Side-chain replacements in a minibinder against a murein L,D-transpeptidase

The target is a murein L,D-transpeptidase from Chloroflexota, possibly a single domain of it.

Target sequence: MPMVRRRSARRRFLGSLLALPAVALLARLSPRAGCTVHADGTDNLIPILIPDDVGQEERWVAVNLTAQAAVGMIGVDPVHVALVTTGKPGWETPIGQFRIVRRVENETMTSASLGITDPDDQYVLTNVLYTQYFTWVGHALHLNYWRPDSVFGREPTSHGCVGMRLDDARFFWYFLGIGSRVVVHT

Starting binder sequence: MADRYFTEEEREMIRYFLENFDAGHMRFSERNNARMREAARAFRAGDPRAEEALEVARKYWRFFV

Modelled complex:
């Protein structure tokens, strides 16, 4: 009966939801804490989700949202730890695997790009250095000069971007390129 | 002294905003630009009226990327 298949849409909807994000994520998460790094010269460990298909010489970055850290990787080896501030509640940095799609060495960011229309709320931020977009909707790694040092590695404060201090943004600018893998996880 | 009106975190936030505003890296609405210019002078003087700088900074803290 064809009508039964129409209510099977819940099953197809559930299957699509599980097949697209959950199955792929769960399969890739299983051997996930295979690598850790020290964040600040102590024994604080940062779990790194390493995809099964990472190349031995591949340069990529893991963003751990819980630790508020971005770790530069060559294959399975961590080579750099950056303390970051990622998307705040309601504006979470998306979890998943992404690739750098656009790079702007000196970006200008505006309230208008966030859909803020109140004339009294407008702003323009210039000199947003080392901006590297990893989603088609505007999530990026970039310099964040407008947050105090105390938030990096501790508090998510952005509208979804991965904000970092200058030396770290510079490191990732020269370490990564178009097509470089960005893995965002908890 | 006037610095006792702000927590250390509040002073750090105000300082970052004023320094970047003075350098031309941040631009706001015309109204809030005027408030930041006045607040910069008050904050450097340790004047408690620098509270307006904190109010503008906290507002834009929410909106920044």
């Amino acid at each position: 009966m064809p009508m039964v298949r129409r209510r099977s849409a819940r099953r197809r909807f559930l299957g699509s939801l599980l097949a697209l994000p959950a199955v792929a994520l769960l399969a890739r998460l299983s051997p996930r804490a295979g690598c850790t790094v020290h964040a600040d010269g102590t024994d604080n460990l940062i779990p790194i989700l390493i995809p099964d298909d990472v190349g031995q010489e591949e340069r990529w970055v893991a963003v751990n949202l819980t630790a508020q850290a971005a770790v530069g990787m060559i294959g399975v080896d961590p080579v750099h730890v950056a303390l970051v501030t990622t998307g705040k509640p309601g504006w979470e940095t998306p979890i998943g695997q992404f690739r750098i799609v656009r790079r702007v060495e000196n970006e200008t960011m505006t309230s208008a790009s966030l859909g803020i229309t109140d004339p009294d709320d407008q702003y323009v931020l210039t000199n947003v250095l080392y901006t590297q977009y990893f989603t088609w909707v505007g999530h990026a790694l970039h310099l964040n000069y407008w947050r105090p040092d105390s938030v990096f590695g501790r508090e998510p404060t952005s509208h979804g971007c991965v904000g970092m201090r200058l030396d770290d943004a510079r490191f990732f600018w020269y370490f990564l390129g178009i097509g470089s893998r960005v893995v965002v996880h908890t | 002294m006037a610095d006792r009106y702000f927590t250390e975190e509040e002073r750090e936030m105000i300082r970052y905003f004023l320094e970047n505003f003075d350098a031309g890296h941040m631009r706001f609405s015309e109204r809030n630009n005027a408030r930041m210019r006045e607040a910069a002078r008050a904050f450097r003087a340790g004047d408690p009226r620098a509270e307006e700088a904190l109010e503008v900074a906290r507002k834009y803290w929410r909106f920044f990327v």

All structures and binding outcomes here come from computation, and none has been measured.

1. The first mutant carries p.Phe63Leu, in the binder's third helix. Predicted affinity is much higher than for the starting design. Like the phenylalanine, leucine rests against target Ile116, Asp121 and Tyr123, and its backbone hydrogen-bonds to Tyr123. Binder Phe28 loses its contact with that tyrosine. The contacts alone do not explain the gain, though a smaller, more flexible hydrophobic side chain may fit this spot more comfortably than a rigid ring. This mutant becomes the reference, the design on which further replacements are made and against which they are judged.

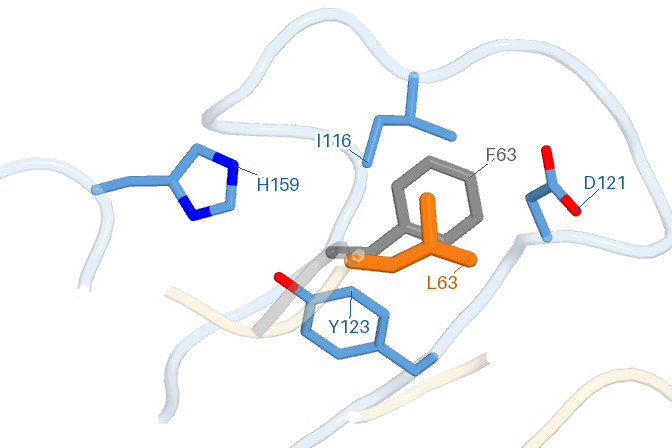
The p.Phe63Leu replacement beside target Ile116, Asp121, Tyr123 and His159, with the old side chain in gray, the new one in orange and target residues in blue. Throughout, dashed lines are the polar contacts of just the one model drawn; the text goes by what most predictions agree on, which may be fewer bonds.

2. In the first helix, p.Asn20Gln is predicted to be harmful. Glutamine keeps the amide group on a chain one carbon longer, and it still lies against target Tyr145. Elsewhere, binder Lys59 stops packing against target Asp120, while binder Tyr16, His25 and Phe28 pick up contacts with target Tyr145, Asn127 and Tyr123, respectively. These shifts offer no clear cause, and they show that added contacts need not improve a prediction. Asn20 stays.

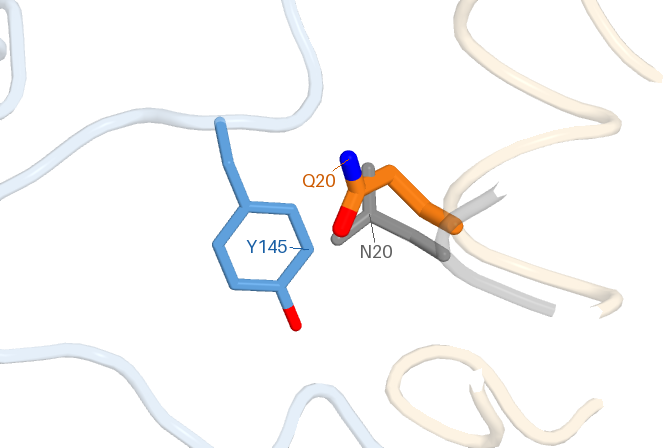
The p.Asn20Gln replacement next to target Tyr145.

3. Combining p.Arg27Glu, in the loop after the first helix, with p.Phe64Leu, near the C terminus, has a negative predicted effect. Binder residue 27 hydrogen-bonds to target Val124 backbone to backbone, so the bond survives the charge reversal. Leu64 touches the same target residues as Phe64, namely Tyr123, Leu125 and Trp146, and adds a backbone hydrogen bond to Arg147. Leucine may fill this largely aromatic patch less well than a ring, but the two replacements are not separated here. Neither is kept.

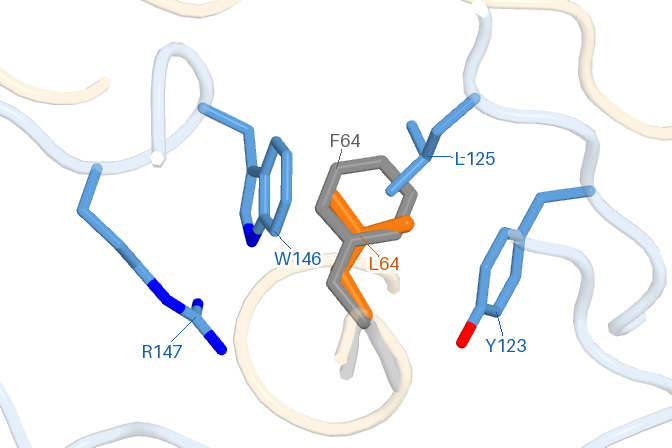
The p.Phe64Leu replacement among target Tyr123, Leu125, Trp146 and Arg147.

4. This mutant brings together p.Glu9Leu and p.Tyr16Gln in the first helix, p.Ser29Met in the following loop and p.Val65Leu at the C terminus. Predicted affinity is much lower, and the model cannot place the binder reliably. In the reference, Glu9 has no stable contact with the target. Tyr16 lies on target Arg147 and Pro148 and hydrogen-bonds to Asp149, Ser29 hydrogen-bonds to target Asp120 and Gln122, and Val65 nestles against target Met109, Leu114 and Trp146. Several contact regions are thus altered at once, and without a trustworthy pose no single replacement can be blamed. The reference is unchanged.

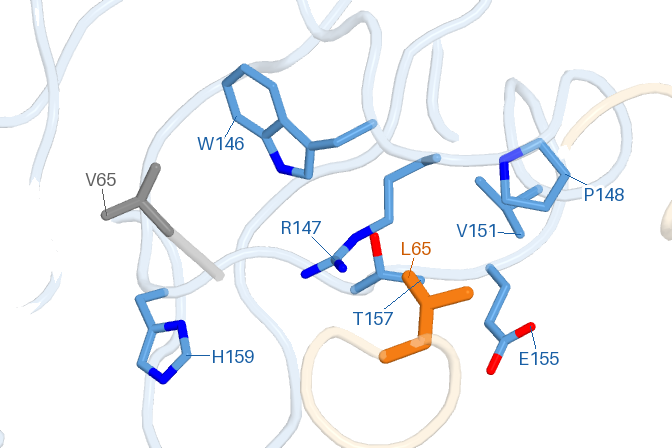
The p.Val65Leu replacement, with the mutant overlaid on the earlier design's pose, near target Trp146, Arg147, Pro148 and His159.

5. The pair p.Trp61Tyr, in the third helix, and p.Val65Pro, at the terminus, is predicted to be helpful. Tyr61 keeps the tryptophan's packing on target Arg147 and Pro148 and its backbone hydrogen bond to Arg147, but no longer reaches Val151. Pro65 leaves target Met109 and Leu114 for Tyr123 and Leu125, while remaining against Trp146. Proline restricts the backbone and often sits well against aromatic rings, which could contribute, although the gain belongs to the pair. Both replacements enter the reference.

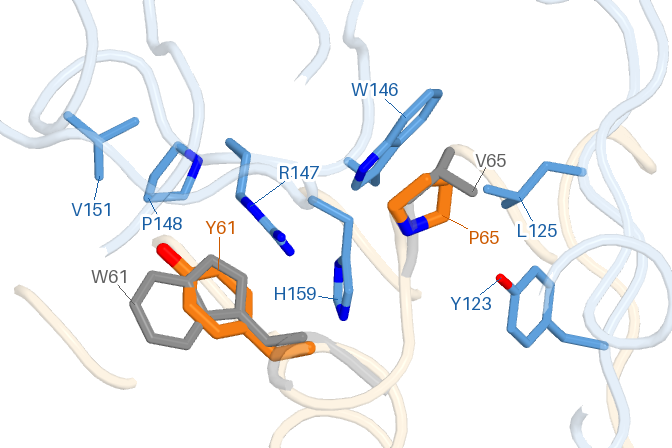
The p.Trp61Tyr and p.Val65Pro replacements with target Tyr123, Leu125, Trp146, Arg147, Pro148 and Val151.

6. With p.Phe28Leu in the central loop, p.Arg31Met in the second helix, p.Lys59Glu in the third and p.Pro65Leu at the terminus, the predicted effect is strongly negative. No dependable pose emerges. In the reference, Phe28 only grazes target Gln122 and Tyr123, and Pro65 sits against Tyr123, Leu125 and Trp146. Binder Arg31 forms a salt bridge with target Asp120, and Lys59 with both Asp120 and Asp121. Removing one positive charge and reversing the other beside these aspartates is a plausible cause, though the two leucines may also matter. The mutant is discarded.

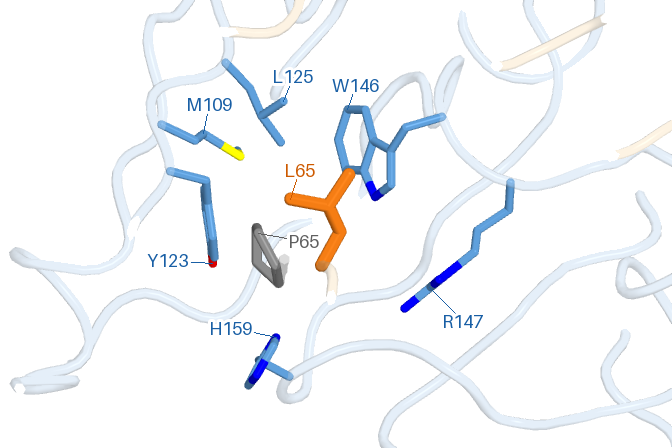
The p.Pro65Leu replacement near target Met109, Tyr123, Leu125 and Trp146.

7. The central loop receives p.Met26Phe, and predicted affinity is far lower. Both side chains contact target Leu125, Tyr145 and Trp146, so the list of partners does not account for the drop. Shape may be the reason: methionine can bend to fit between bulky neighbours, whereas phenylalanine must be accommodated as a broad, flat ring. Met26 is retained.

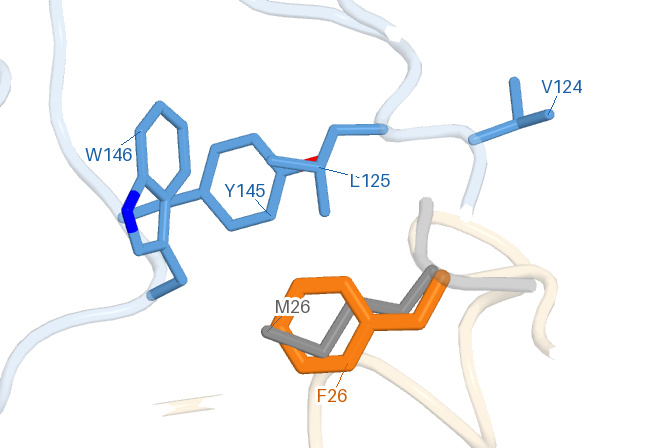
The p.Met26Phe replacement amid target Val124, Leu125, Tyr145 and Trp146.

8. Back in the third helix, p.Tyr61Ile is predicted to be harmless, with no real gain either. Isoleucine trades the contact with target Pro148 for one with Trp146, and keeps both the packing on Arg147 and the backbone hydrogen bond to it. An aromatic ring therefore seems dispensable at this position. The reference keeps Tyr61.

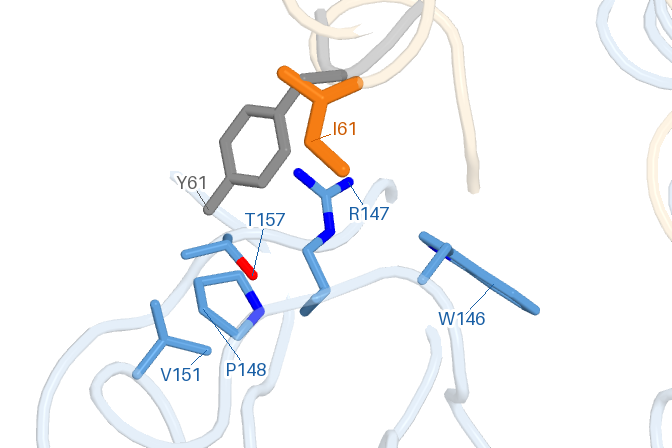
The p.Tyr61Ile replacement alongside target Trp146, Arg147 and Pro148.

9. After p.Pro65Ile, predicted affinity is about the same. The terminal side chain moves from target Tyr123 and Leu125 to Met109 and Leu114, where the original valine sat, and stays against Trp146. Its backbone now hydrogen-bonds to target Tyr123 and His159 instead of Trp146. The terminus appears to have two comparable ways of settling onto hydrophobic surface, so proline's rigidity is probably not essential. Pro65 remains.

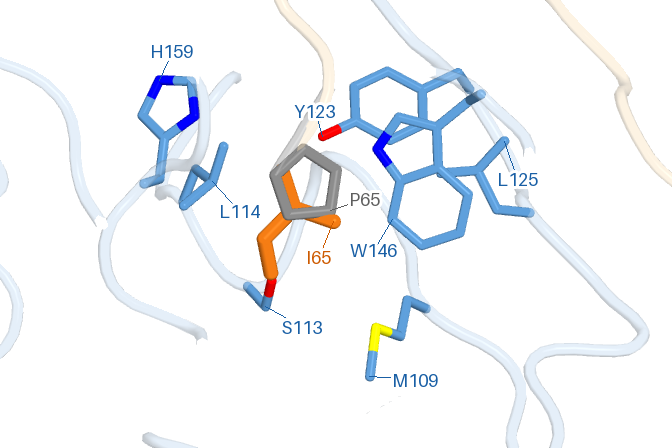
The p.Pro65Ile replacement surrounded by target Met109, Leu114, Tyr123, Leu125, Trp146 and His159.

10. The replacement p.Lys59Arg, in the third helix, is predicted to be very harmful. Lysine forms salt bridges with target Asp120 and Asp121, whereas arginine keeps the bridge to Asp121 and hydrogen-bonds to the backbone of Asp120. Binder Ser29 also loses its packing on Asp120, and binder Asn32 a hydrogen bond to it. Since the charge is unchanged, geometry is the likely issue: the compact tip of lysine may serve both aspartates in a way the wider guanidinium group cannot. Lys59 stays.

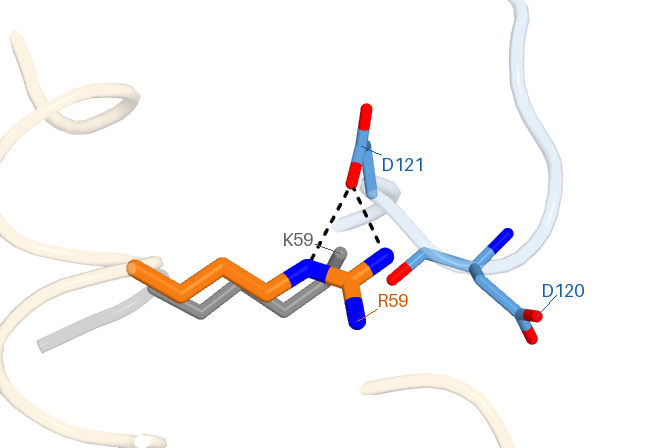
The p.Lys59Arg replacement facing target Asp120 and Asp121.

11. This mutant joins p.Tyr16Thr and p.Phe17Leu in the first helix with p.Arg27Glu in the loop and p.Arg31Lys in the second helix. The predicted effect is positive. Thr16 gives up the tyrosine's hydrogen bonds to target Asp149 but packs against Trp146 as well as Arg147 and Pro148. One helical turn away, binder Glu12 gains hydrogen bonds to target Ser150. Leu17 makes no lasting contact, where Phe17 only brushed target Trp146. Glu27 keeps the backbone pairing with target Val124, and Lys31 the salt bridge to Asp120, while binder Ser29 loosens from Asp120 and Gln122. A smaller residue 16 may let the helix seat better, but this mutant cannot assign the credit. All four replacements pass into the reference, so Glu27, rejected alongside Leu64 earlier, is at least acceptable here.

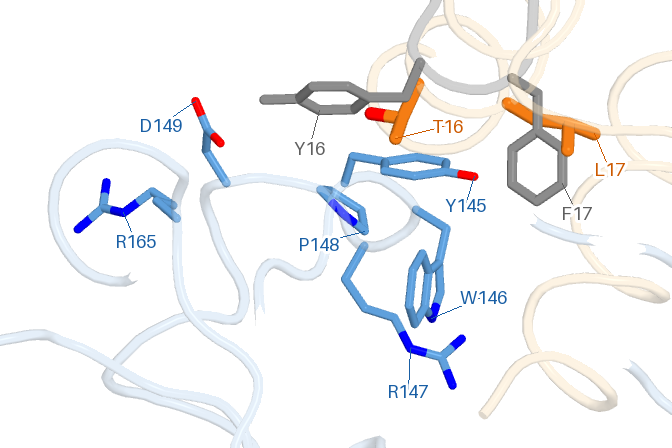
The p.Tyr16Thr and p.Phe17Leu replacements near target Trp146, Arg147, Pro148 and Asp149.

12. Together, p.Glu12Gln and p.Asn20Ser in the first helix and p.His25Gly and p.Ser29Ala in the loop make predicted affinity much lower. Gln12 still touches target Pro148 but loses the hydrogen bonds to Asp149 and Ser150. Gly25 retains backbone bonds to target Thr126 and Tyr145, but the histidine's packing on Asn127 and Tyr145 and its hydrogen bond to Asn127 are gone. Ser20 keeps the asparagine's contacts with target Tyr145, and Ala29 gains backbone pairing with target Gln122. Binder Lys59 also loses its salt bridge to Asp120. The losses at positions 12 and 25 are the likeliest causes, though neither is isolated. Nothing is carried forward.

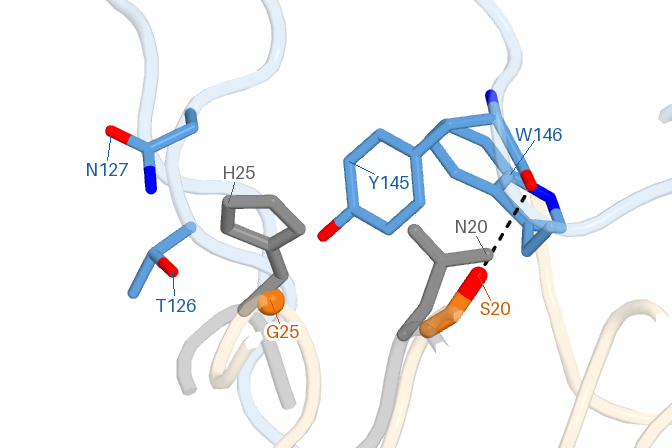
The p.His25Gly and p.Asn20Ser replacements by target Thr126, Asn127, Tyr145 and Trp146.

13. For p.Asn32His, in the second helix, the predicted effect is negative. Asparagine hydrogen-bonds to both the backbone and the side chain of target Asp120, whereas histidine merely leans against that residue. The salt bridge from binder Lys59 to Asp120 disappears too. As in mutant 10, a bulkier polar group seems to disturb a closely fitted network around this aspartate. Asn32 is kept.

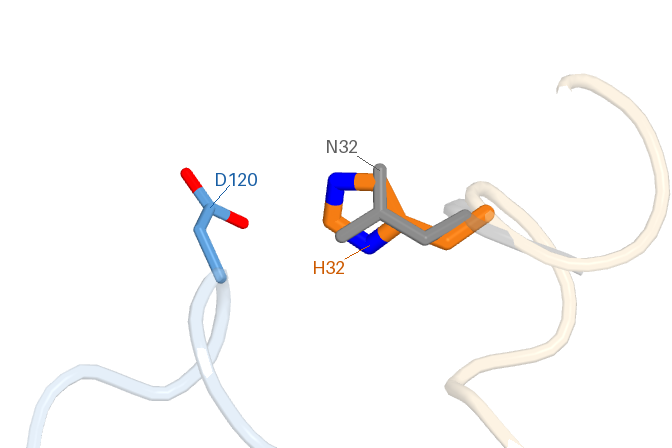
The p.Asn32His replacement at target Asp120.

14. Pairing p.Glu12Gln with p.Leu63Phe is predicted to be harmful. Gln12 holds a hydrogen bond to target Ser150 but loses the packing on Pro148 and the bonds to the backbone of Asp149 and Ser150. Phe63 adds packing on target Tyr123 to the leucine's contacts with Ile116 and Asp121, while binder Asn32 loses a hydrogen bond to Asp120. The result agrees with the preference for leucine in mutant 1, although the weaker bonding at position 12 may share the blame. The reference stands.

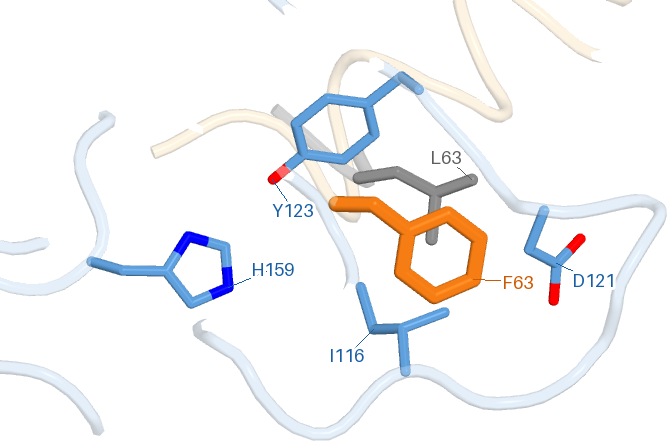
The p.Leu63Phe replacement against target Ile116, Asp121 and Tyr123.

15. On its own, p.Thr16Tyr has a large negative predicted effect. The tyrosine regains a hydrogen bond to target Asp149 and still covers Arg147 and Pro148, but the contact with Trp146 is lost, as is the bond from binder Glu12 to the backbone of target Ser150. This reversion isolates one part of mutant 11 and supports Thr16 as a contributor to that gain. The large ring may keep the first helix from its best position, at a cost its hydrogen bond does not repay. Thr16 stays.

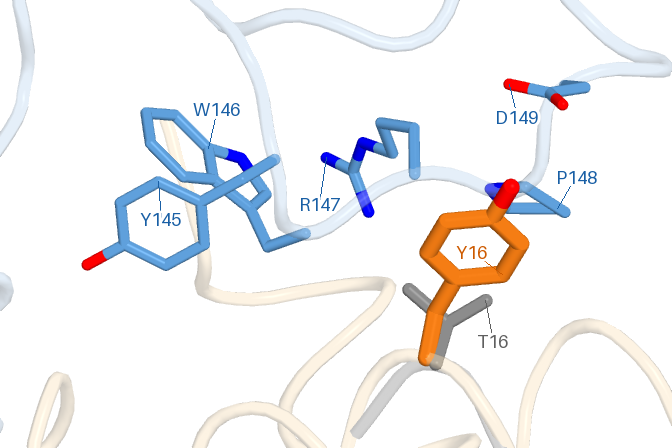
The p.Thr16Tyr replacement with target Trp146, Arg147, Pro148 and Asp149.

16. A mutant bearing p.Glu12Ala, p.Asn20Ile, p.Lys31His and p.Leu63Asn, spread over all three helices, has far lower predicted affinity. Ala12 cannot make the glutamate's hydrogen bonds to target Asp149 and Ser150. Ile20 packs on target Tyr145 and Trp146 but loses the bond to the Tyr145 backbone. His31 hardly reaches target Asp120, where lysine formed a salt bridge. Asn63 puts a polar amide against hydrophobic target Ile116 and loses the packing on Asp121. Binder Met26 also comes away from Tyr145 and Trp146. Any of these losses could contribute, and the mutant is rejected.

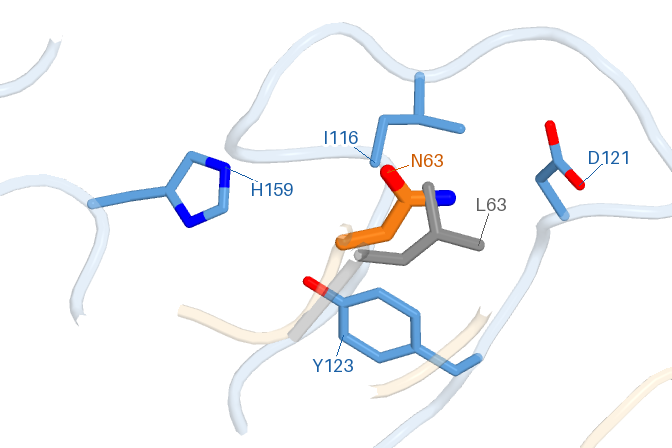
The p.Leu63Asn replacement near target Ile116, Asp121 and Tyr123.

The best design overall is mutant 11, which has a confidently modelled interface and much higher predicted affinity than the starting binder. It carries p.Tyr16Thr, p.Phe17Leu, p.Arg27Glu, p.Arg31Lys, p.Trp61Tyr, p.Phe63Leu and p.Val65Pro.

Final binder sequence: MADRYFTEEEREMIRTLLENFDAGHMEFSEKNNARMREAARAFRAGDPRAEEALEVARKYYRLFP

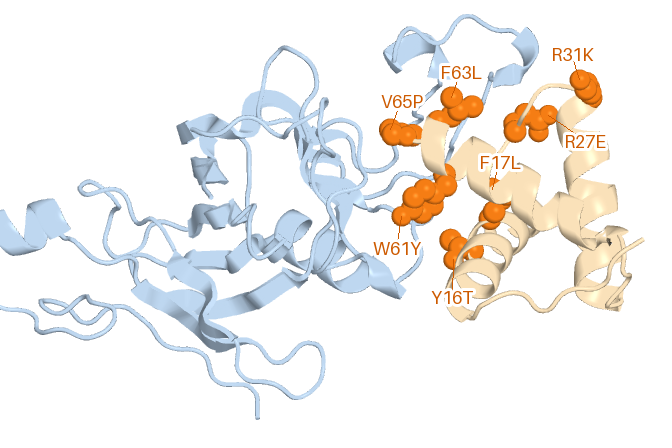
The whole final complex, with the target in pale blue, the binder in pale orange and the side chains that differ from the start as orange spheres.

For this target, the predictions favor a precise polar fit around Asp120 and Asp121, with lysine at binder position 59, asparagine at 32 and a positive side chain at 31. Along the target stretch from Tyr145 to Ser150, they favor small Thr16 and Asn20, with Glu12 supplying hydrogen bonds. The binder's central loop pairs its backbone with target Val124 and Thr126, and the best design keeps His25 against target Asn127 and flexible Met26 against Leu125, Tyr145 and Trp146.

At the binder's C terminus, the predictions favor hydrophobic side chains: leucine at 63 against target Ile116, and probably phenylalanine at 64 against Tyr123, Leu125 and Trp146. There is more freedom at 61, where tyrosine and isoleucine fare alike, and at 65, where proline and isoleucine do. The changes to avoid are large rings at 16, 26 and 63, bulkier substitutes at 20, 32 and 59 even when the chemistry is similar, and combinations that strip away the hydrogen bonds of Glu12 or the positive charges facing the target's aspartates.